The starting design is a 72-residue helical minibinder that rests its first and third helices against Protein C10 from Ditrysia.

Target sequence: MASLQSVTVDQVRLILTEIIEALESPDYAPKLDEAKEAAGNEMLKMMQIVFPMVVQIEMETIKRHGFINSREGIVQFTQLVREMERADTEVARLHSQVRAHYLPPVSISSTVDTSL

Starting binder: SEKEEAVEALINELKSFMIAIDTPKEERERHIKFLRSMLDKPLEEIYEAVAKITKHVYRESIRRALRRLLGQ

Predicted starting complex, target first:
């Protein structure tokens, strides 16, 4: 398992970029788009259908970078990203791009309504 | 049982989701404990509870993201 203290901001940026590229690849993007369409606007379905597809790509990617091949590895990577995004705006931007696949984007237009 | 397996799978998926969207640990544990206490309830009631929790934690994650965007 990669130590959290041994992983650099540049490596996290690289890993997030690779995750985004895989999610948007010709081999995966149509499948992910189909899942998003099947989930529609139902948050439970997004959690049950779309989110696991994003996690699969995350697991495959971080494994290549020395994280363990498990849900524990994803949890540790996510915590590392969250720590780094507090101090690095590029990590924050990249992380937002990954999360946009299963979270609605936060925008000024419609999502500012009373749904909160 | 088949019901218990389905509920546990749903709880584990929700747990992974809550971690991914930064739901505080104490809150995650409370939700999971509550759902596990409902195993004697009809499956529809359990599903409704998961849906409500999912919606709540999703909304909270949006609020946290808005605070960061607006500078707290």
């Amino acid at each position: 398992m990669a130590s959290l203290q041994s992983v650099t901001v540049d490596q996290v940026r690289l890993i997030l970029t690779e995750i985004i590229e895989a999610l948007e690849s010709p081999d995966y993007a149509p499948k992910l788009d189909e899942a998003k369409e099947a989930a529609g606007n139902e948050m439970l379905k997004m959690m049950q259908i779309v989110f696991p597809m994003v996690v699969q790509i995350e697991m495959e990617t971080i494994k290549r970078h020395g994280f363990i091949n498990s849900r524990e590895g994803i949890v540790q990577f996510t915590q590392l990203v969250r720590e780094m995004e507090r101090a690095d705006t590029e990590v924050a931007r990249l992380h937002s791009q990954v999360r946009a696949h299963y979270l609605p984007p936060v925008s000024i237009s419609s999502t500012v309504d009373t749904s909160l | 049982s088949e019901k218990e397996e389905a509920v546990e799978a749903l709880i584990n998926e929700l747990k992974s989701f809550m971690i991914a969207i930064d739901t505080p640990k104490e809150e995650r544990e409370r939700h999971i404990k509550f759902l596990r206490s409902m195993l004697d309830k009809p499956l529809e009631e359990i599903y409704e509870a998961v849906a409500k929790i999912t919606k709540h934690v999703y909304r909270e994650s949006i609020r946290r993201a808005l605070r960061r965007l607006l500078g707290q």

All structures and effects on binding described here are computed, with no experiment behind them. Binder helix 1 covers target M47, F51, V75 and Y102, the following loop reaches target R82, and helix 3 meets target M43, L44, L103 and P104. Each trial mutates the working design, meaning the best binder so far, and is judged against it.

Trial 1 is F17I/R68D. Binder F17 nestles among target M47, F51 and Y102, while binder R68 has no consistent partner. Predicted binding moves sharply downward, and the variant cannot be placed reliably on the target. Losing the aromatic ring is a plausible cause, but the charge reversal may also contribute.

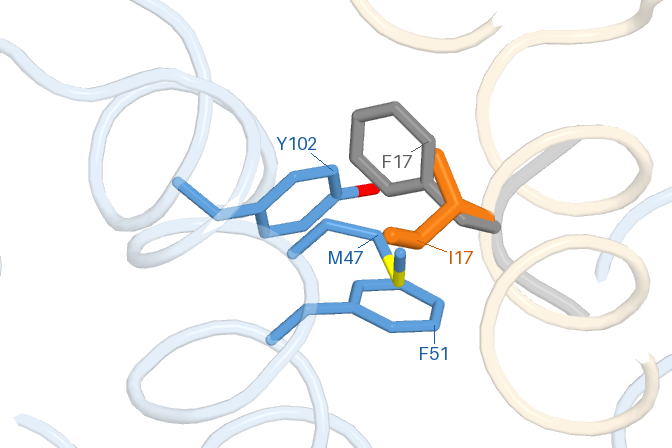
F17I, laid onto the earlier design's pose near target M47, F51 and Y102, with the old side chain gray, the new one orange and target residues blue. These views use one predicted model apiece and draw its polar contacts as dashes; the text counts only contacts that most of the models share.

Trial 2, S16L, replaces a helix 1 serine that touches target F51 and hydrogen-bonds to R71. The resulting binder is predicted to grip far more firmly and becomes the working design. Leucine keeps both neighbors and adds target V55, so extra nonpolar burial probably outweighs the lost hydrogen bond.

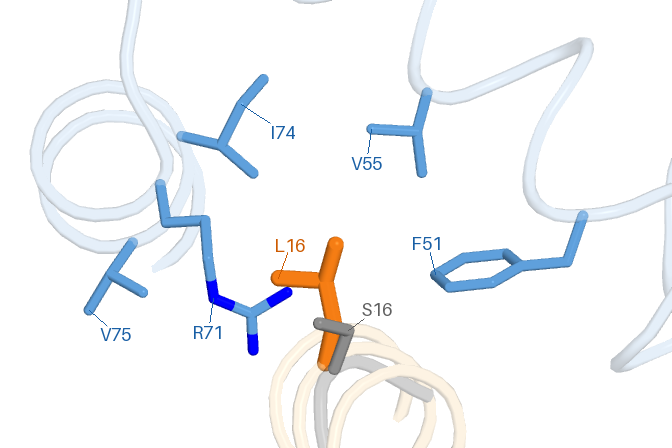
S16L with target F51, V55, R71, I74 and V75.

Trial 3, A51W, changes a helix 3 alanine lying against target L44. The binder is now expected to bind much less readily. Tryptophan still meets only L44, suggesting that its large ring is hard to accommodate and finds no new partner.

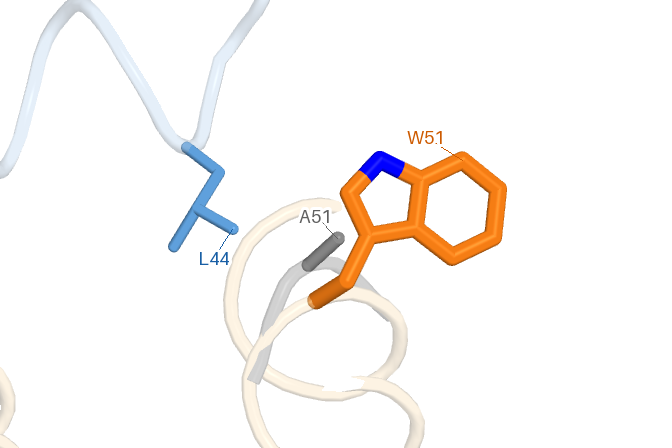
A51W beside target L44.

Trial 4 is Y47W/A51V, on helix 3. The tyrosine grazes target L44, and the alanine rests on it. The pair is predicted to be strongly detrimental. No dependable bound arrangement emerges; crowding near L44 is possible, but neither mutation can be blamed individually.

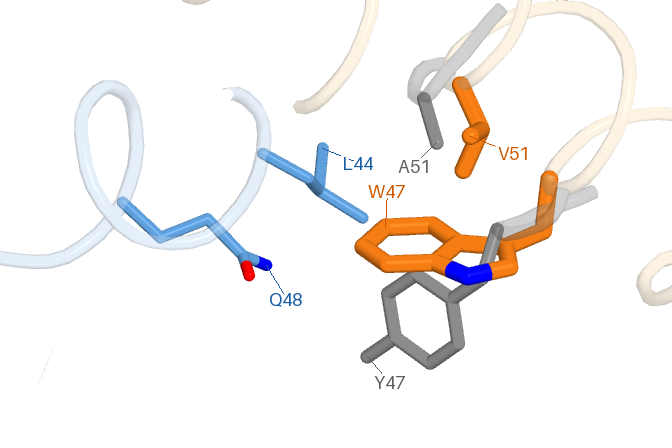
Y47W/A51V with target L44 and Q48.

Trial 5, Y58L, replaces the helix 3 ring lying across target M43, L103 and P104. The predicted direction for binding is downward. Leucine reaches the same residues, but presumably covers them less fully than a broad, flat ring.

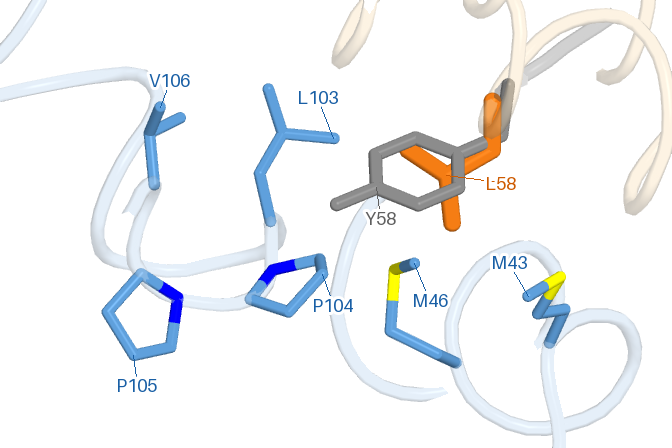
Y58L with target M43, L103 and P104.

Trial 6 is L16F/I21N. Binder L16 contacts target F51, V55 and R71, and binder I21 leans on target L103. The modelled grip is far weaker. Phenylalanine adds target I74, while asparagine only skims R99, Y102 and L103. Lost hydrophobic contact at 21, excess bulk at 16, or both could be responsible.

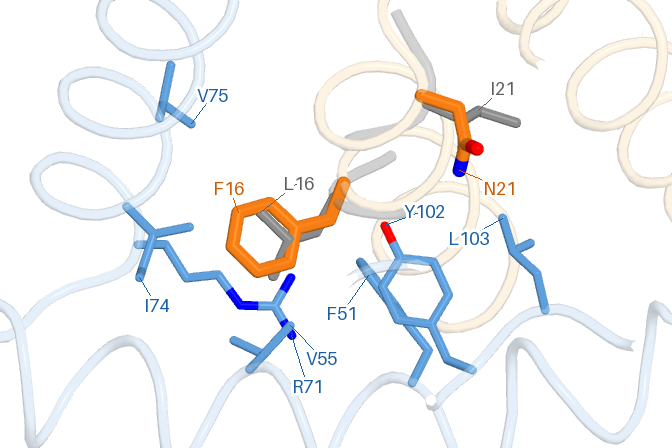
L16F/I21N with target F51, V55, I74 and L103.

Trial 7 is E13S/Y58L. On helix 1, E13 brushes target M47, F51 and P52, while binder Y58 covers target M43, L103 and P104. This variant is expected to bind much less readily. Serine stays in light contact, and leucine keeps M43 but trades L103 and P104 for L116. The drop exceeds that for Y58L alone, suggesting that the serine adds a cost in this pairing.

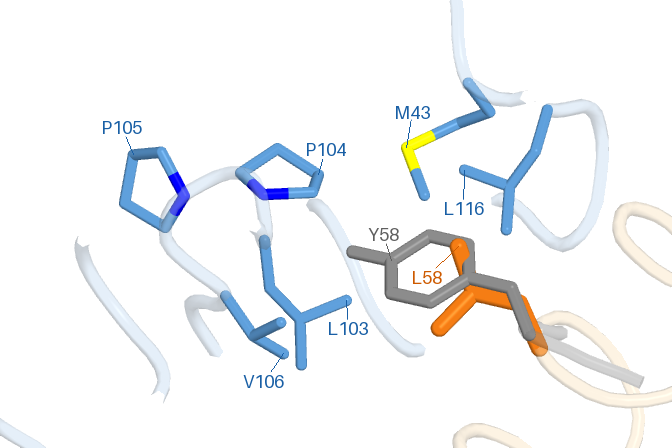
Y58L with target M43, L103, P104 and L116.

Trial 8, E13Q, removes the charge from that same lightly engaged glutamate. It is predicted to be neutral for binding and is not kept. Glutamine sits closer against target M47, F51 and P52 and hydrogen-bonds to the M47 backbone, but binder A20 loses F51, perhaps offsetting the gain.

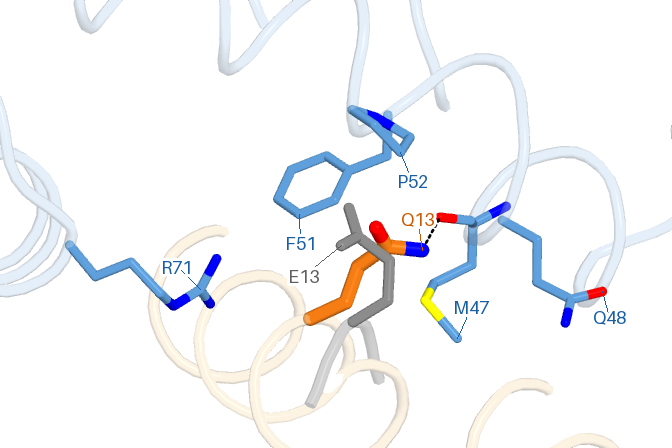
E13Q with target M47, F51 and P52.

Trial 9, L66I, alters a residue late in helix 3 that just reaches target I108. Computed binding stays about level. Both the new isoleucine and binder I62 now meet target T111, so contact at this edge seems to count for little.

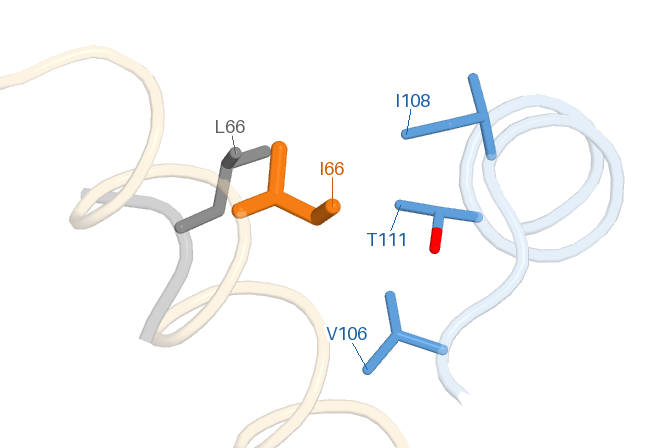
L66I with target V106, I108 and T111.

Trial 10, F17E, replaces the ring surrounded by target M47, F51, Y102 and L103. The predicted grip is far weaker, with no trustworthy placement of the binder. This isolates position 17 as important, probably because a carboxylate is costly to strip of water and cannot replace the ring's nonpolar packing.

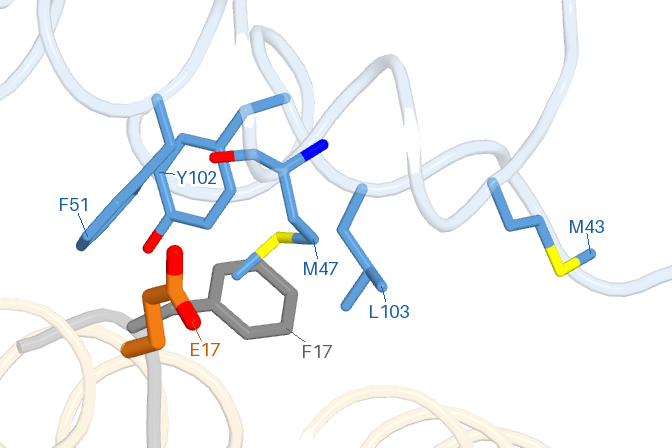
F17E with target M47, F51, Y102 and L103.

Trial 11, L16H/F17H, changes two neighbors that share target F51, with the leucine also touching V55 and R71 and the phenylalanine M47, Y102 and L103. The binder is expected to bind far less readily, and its position becomes uncertain. Two histidines are likely too polar for this patch, despite their aromatic rings.

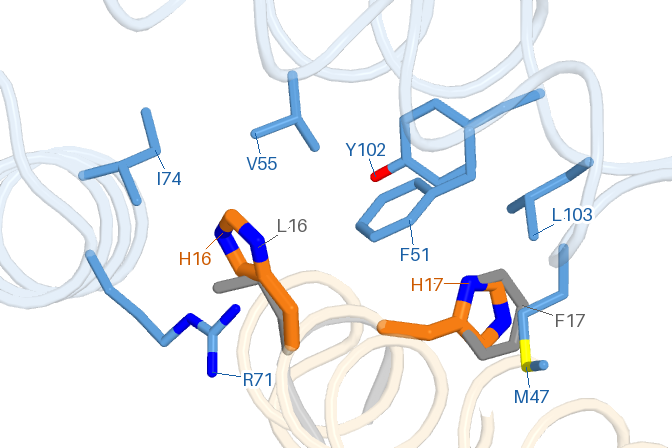
L16H/F17H with target M47, F51, V55 and Y102.

Trial 12, T54L, replaces a helix 3 threonine touching target M43 and M47. It is predicted to be beneficial and joins S16L in the working design. Leucine holds both methionines and adds target L44, while binder F17 gains M43. A longer, wholly nonpolar side chain plausibly suits this greasy surface, and leucine also favors a helix more than threonine does.

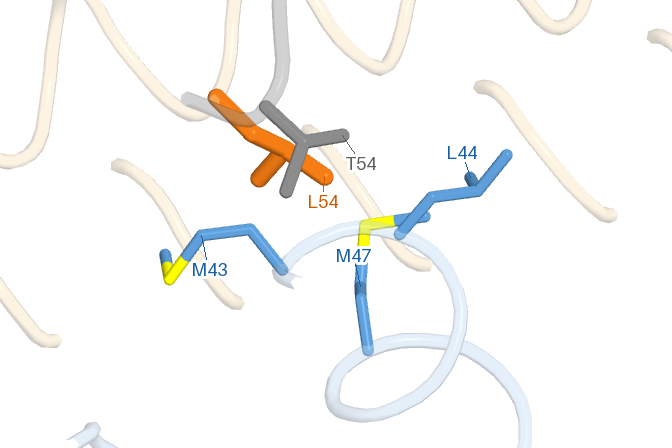
T54L with target M43, L44 and M47.

Trial 13, A51I, enlarges an alanine that now only grazes target L44. Predicted binding shows no clear movement. Isoleucine makes fuller contact with L44, but binder helix 1 loses touches on target I74, V75 and T78, which may cancel any benefit.

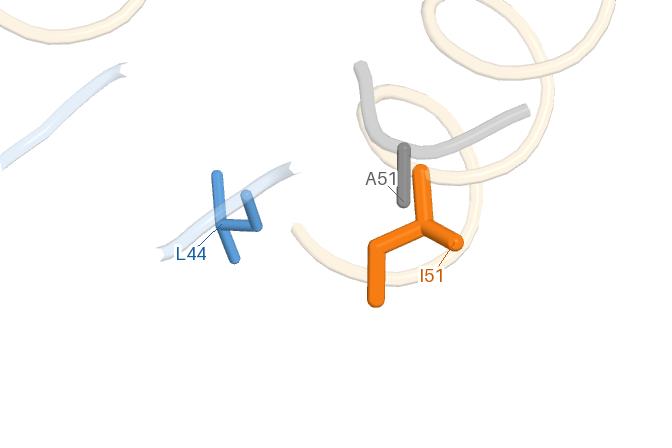
A51I beside target L44.

Trial 14 is A51G/L66E, at residues in marginal contact with target L44 and T111, respectively. The modelled grip is about as firm as before. Glycine still brushes L44 and glutamate finds no lasting partner, consistent with neither original side chain contributing much.

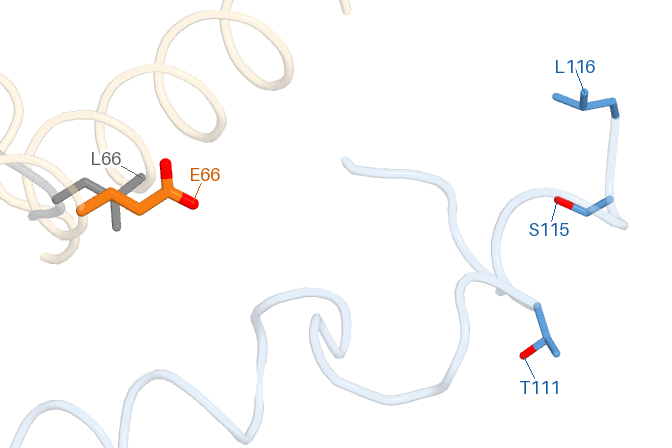
L66E with target T111, S115 and L116.

Trial 15, D22Q, changes the loop aspartate that forms salt bridges with target R82 and R86. The binder is expected to bind much as before, and the aspartate stays. Glutamine remains against R82 and hydrogen-bonds to target E85, so the salt bridges appear replaceable.

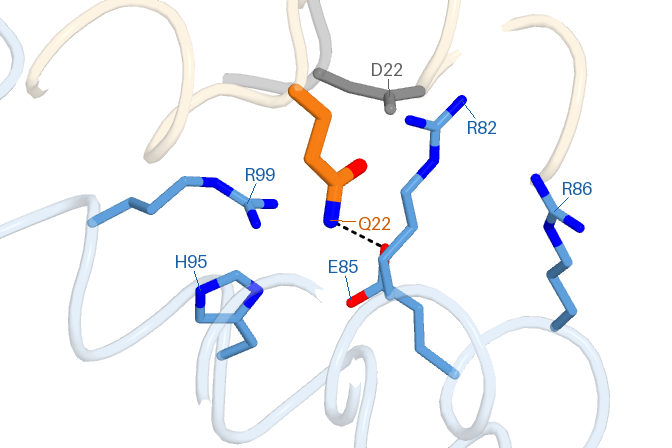
D22Q with target R82, E85 and R86.

Trial 16, D22G/Y47K, replaces that salt-bridging aspartate along with the tyrosine resting on target L44. The pair is predicted to be strongly beneficial, and both enter the working design. Lysine keeps the L44 contact, presumably through its hydrocarbon stem. Glycine hardly meets target R82, which now hydrogen-bonds to the backbone of binder A20. Binder L16 and I19 gain target T78 and Q79, respectively, although F17 loses target M47. A more flexible loop may let helix 1 settle differently, but the credit cannot be divided between the mutations.

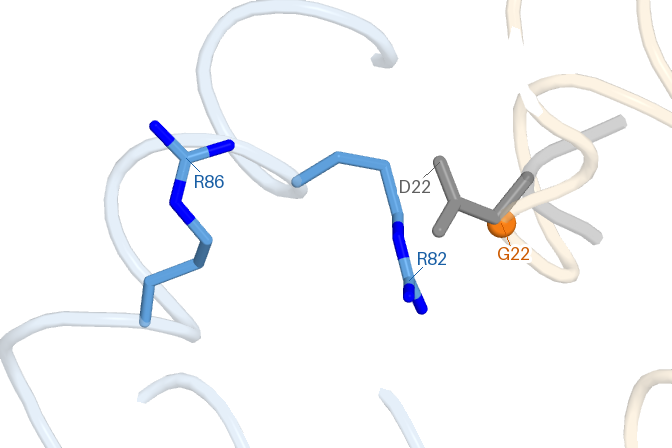
D22G with target R82 and R86.

Trial 17 is E13Q/I19E. Binder E13 now lies against target M47 and F51 and forms a salt bridge with R71, while binder I19 contacts target T78 and Q79. Predicted binding moves downward. Glutamine retains only M47. The new glutamate hydrogen-bonds to Q79, but binder L16 loses target V75 and T78, and the backbone bond to R82 disappears. E13Q was neutral earlier, which might implicate I19E, but that was before the R71 salt bridge formed, so either could matter.

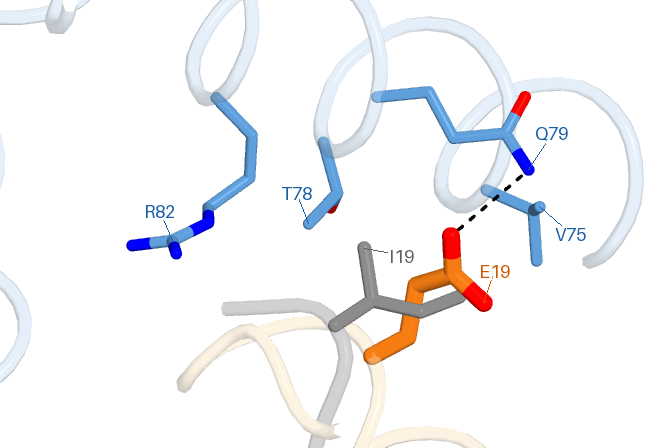
I19E with target V75, T78, Q79 and R82.

The best design overall is S16L/D22G/Y47K/T54L, with a confidently modelled interface and far better predicted binding than the start.

Final binder: SEKEEAVEALINELKLFMIAIGTPKEERERHIKFLRSMLDKPLEEIKEAVAKILKHVYRESIRRALRRLLGQ

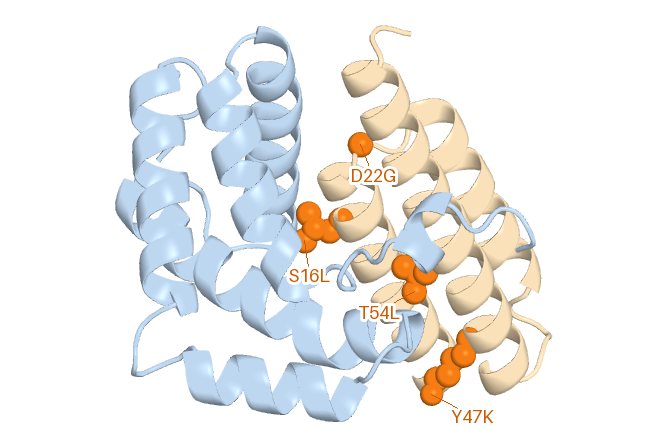
The whole final complex, with the target pale blue, the binder pale orange and the side chains that differ from the start as orange spheres.

For this target, the predictions favor a hydrophobic face spanning two helices. On binder helix 1, that means leucine at 16 against target F51 and V55, phenylalanine at 17 against F51, Y102 and L103, and probably isoleucines at 19 and 21. On helix 3, it means leucine at 54 over target M43, L44 and M47, and tyrosine at 58, which lies against M43 and L103 and hydrogen-bonds to the P104 backbone. Around that core, they favor glycine at 22 together with lysine at 47, in a pose where binder E13 pairs with target R71 and the binder A20 backbone bonds to target R82 and R99.

The predictions disfavor a negative charge at 17, paired histidines at 16 and 17, leucine in place of the ring at 58, and tryptophan at 51. More modest changes at 51 and 66 can be tolerated, but bring no predicted gain.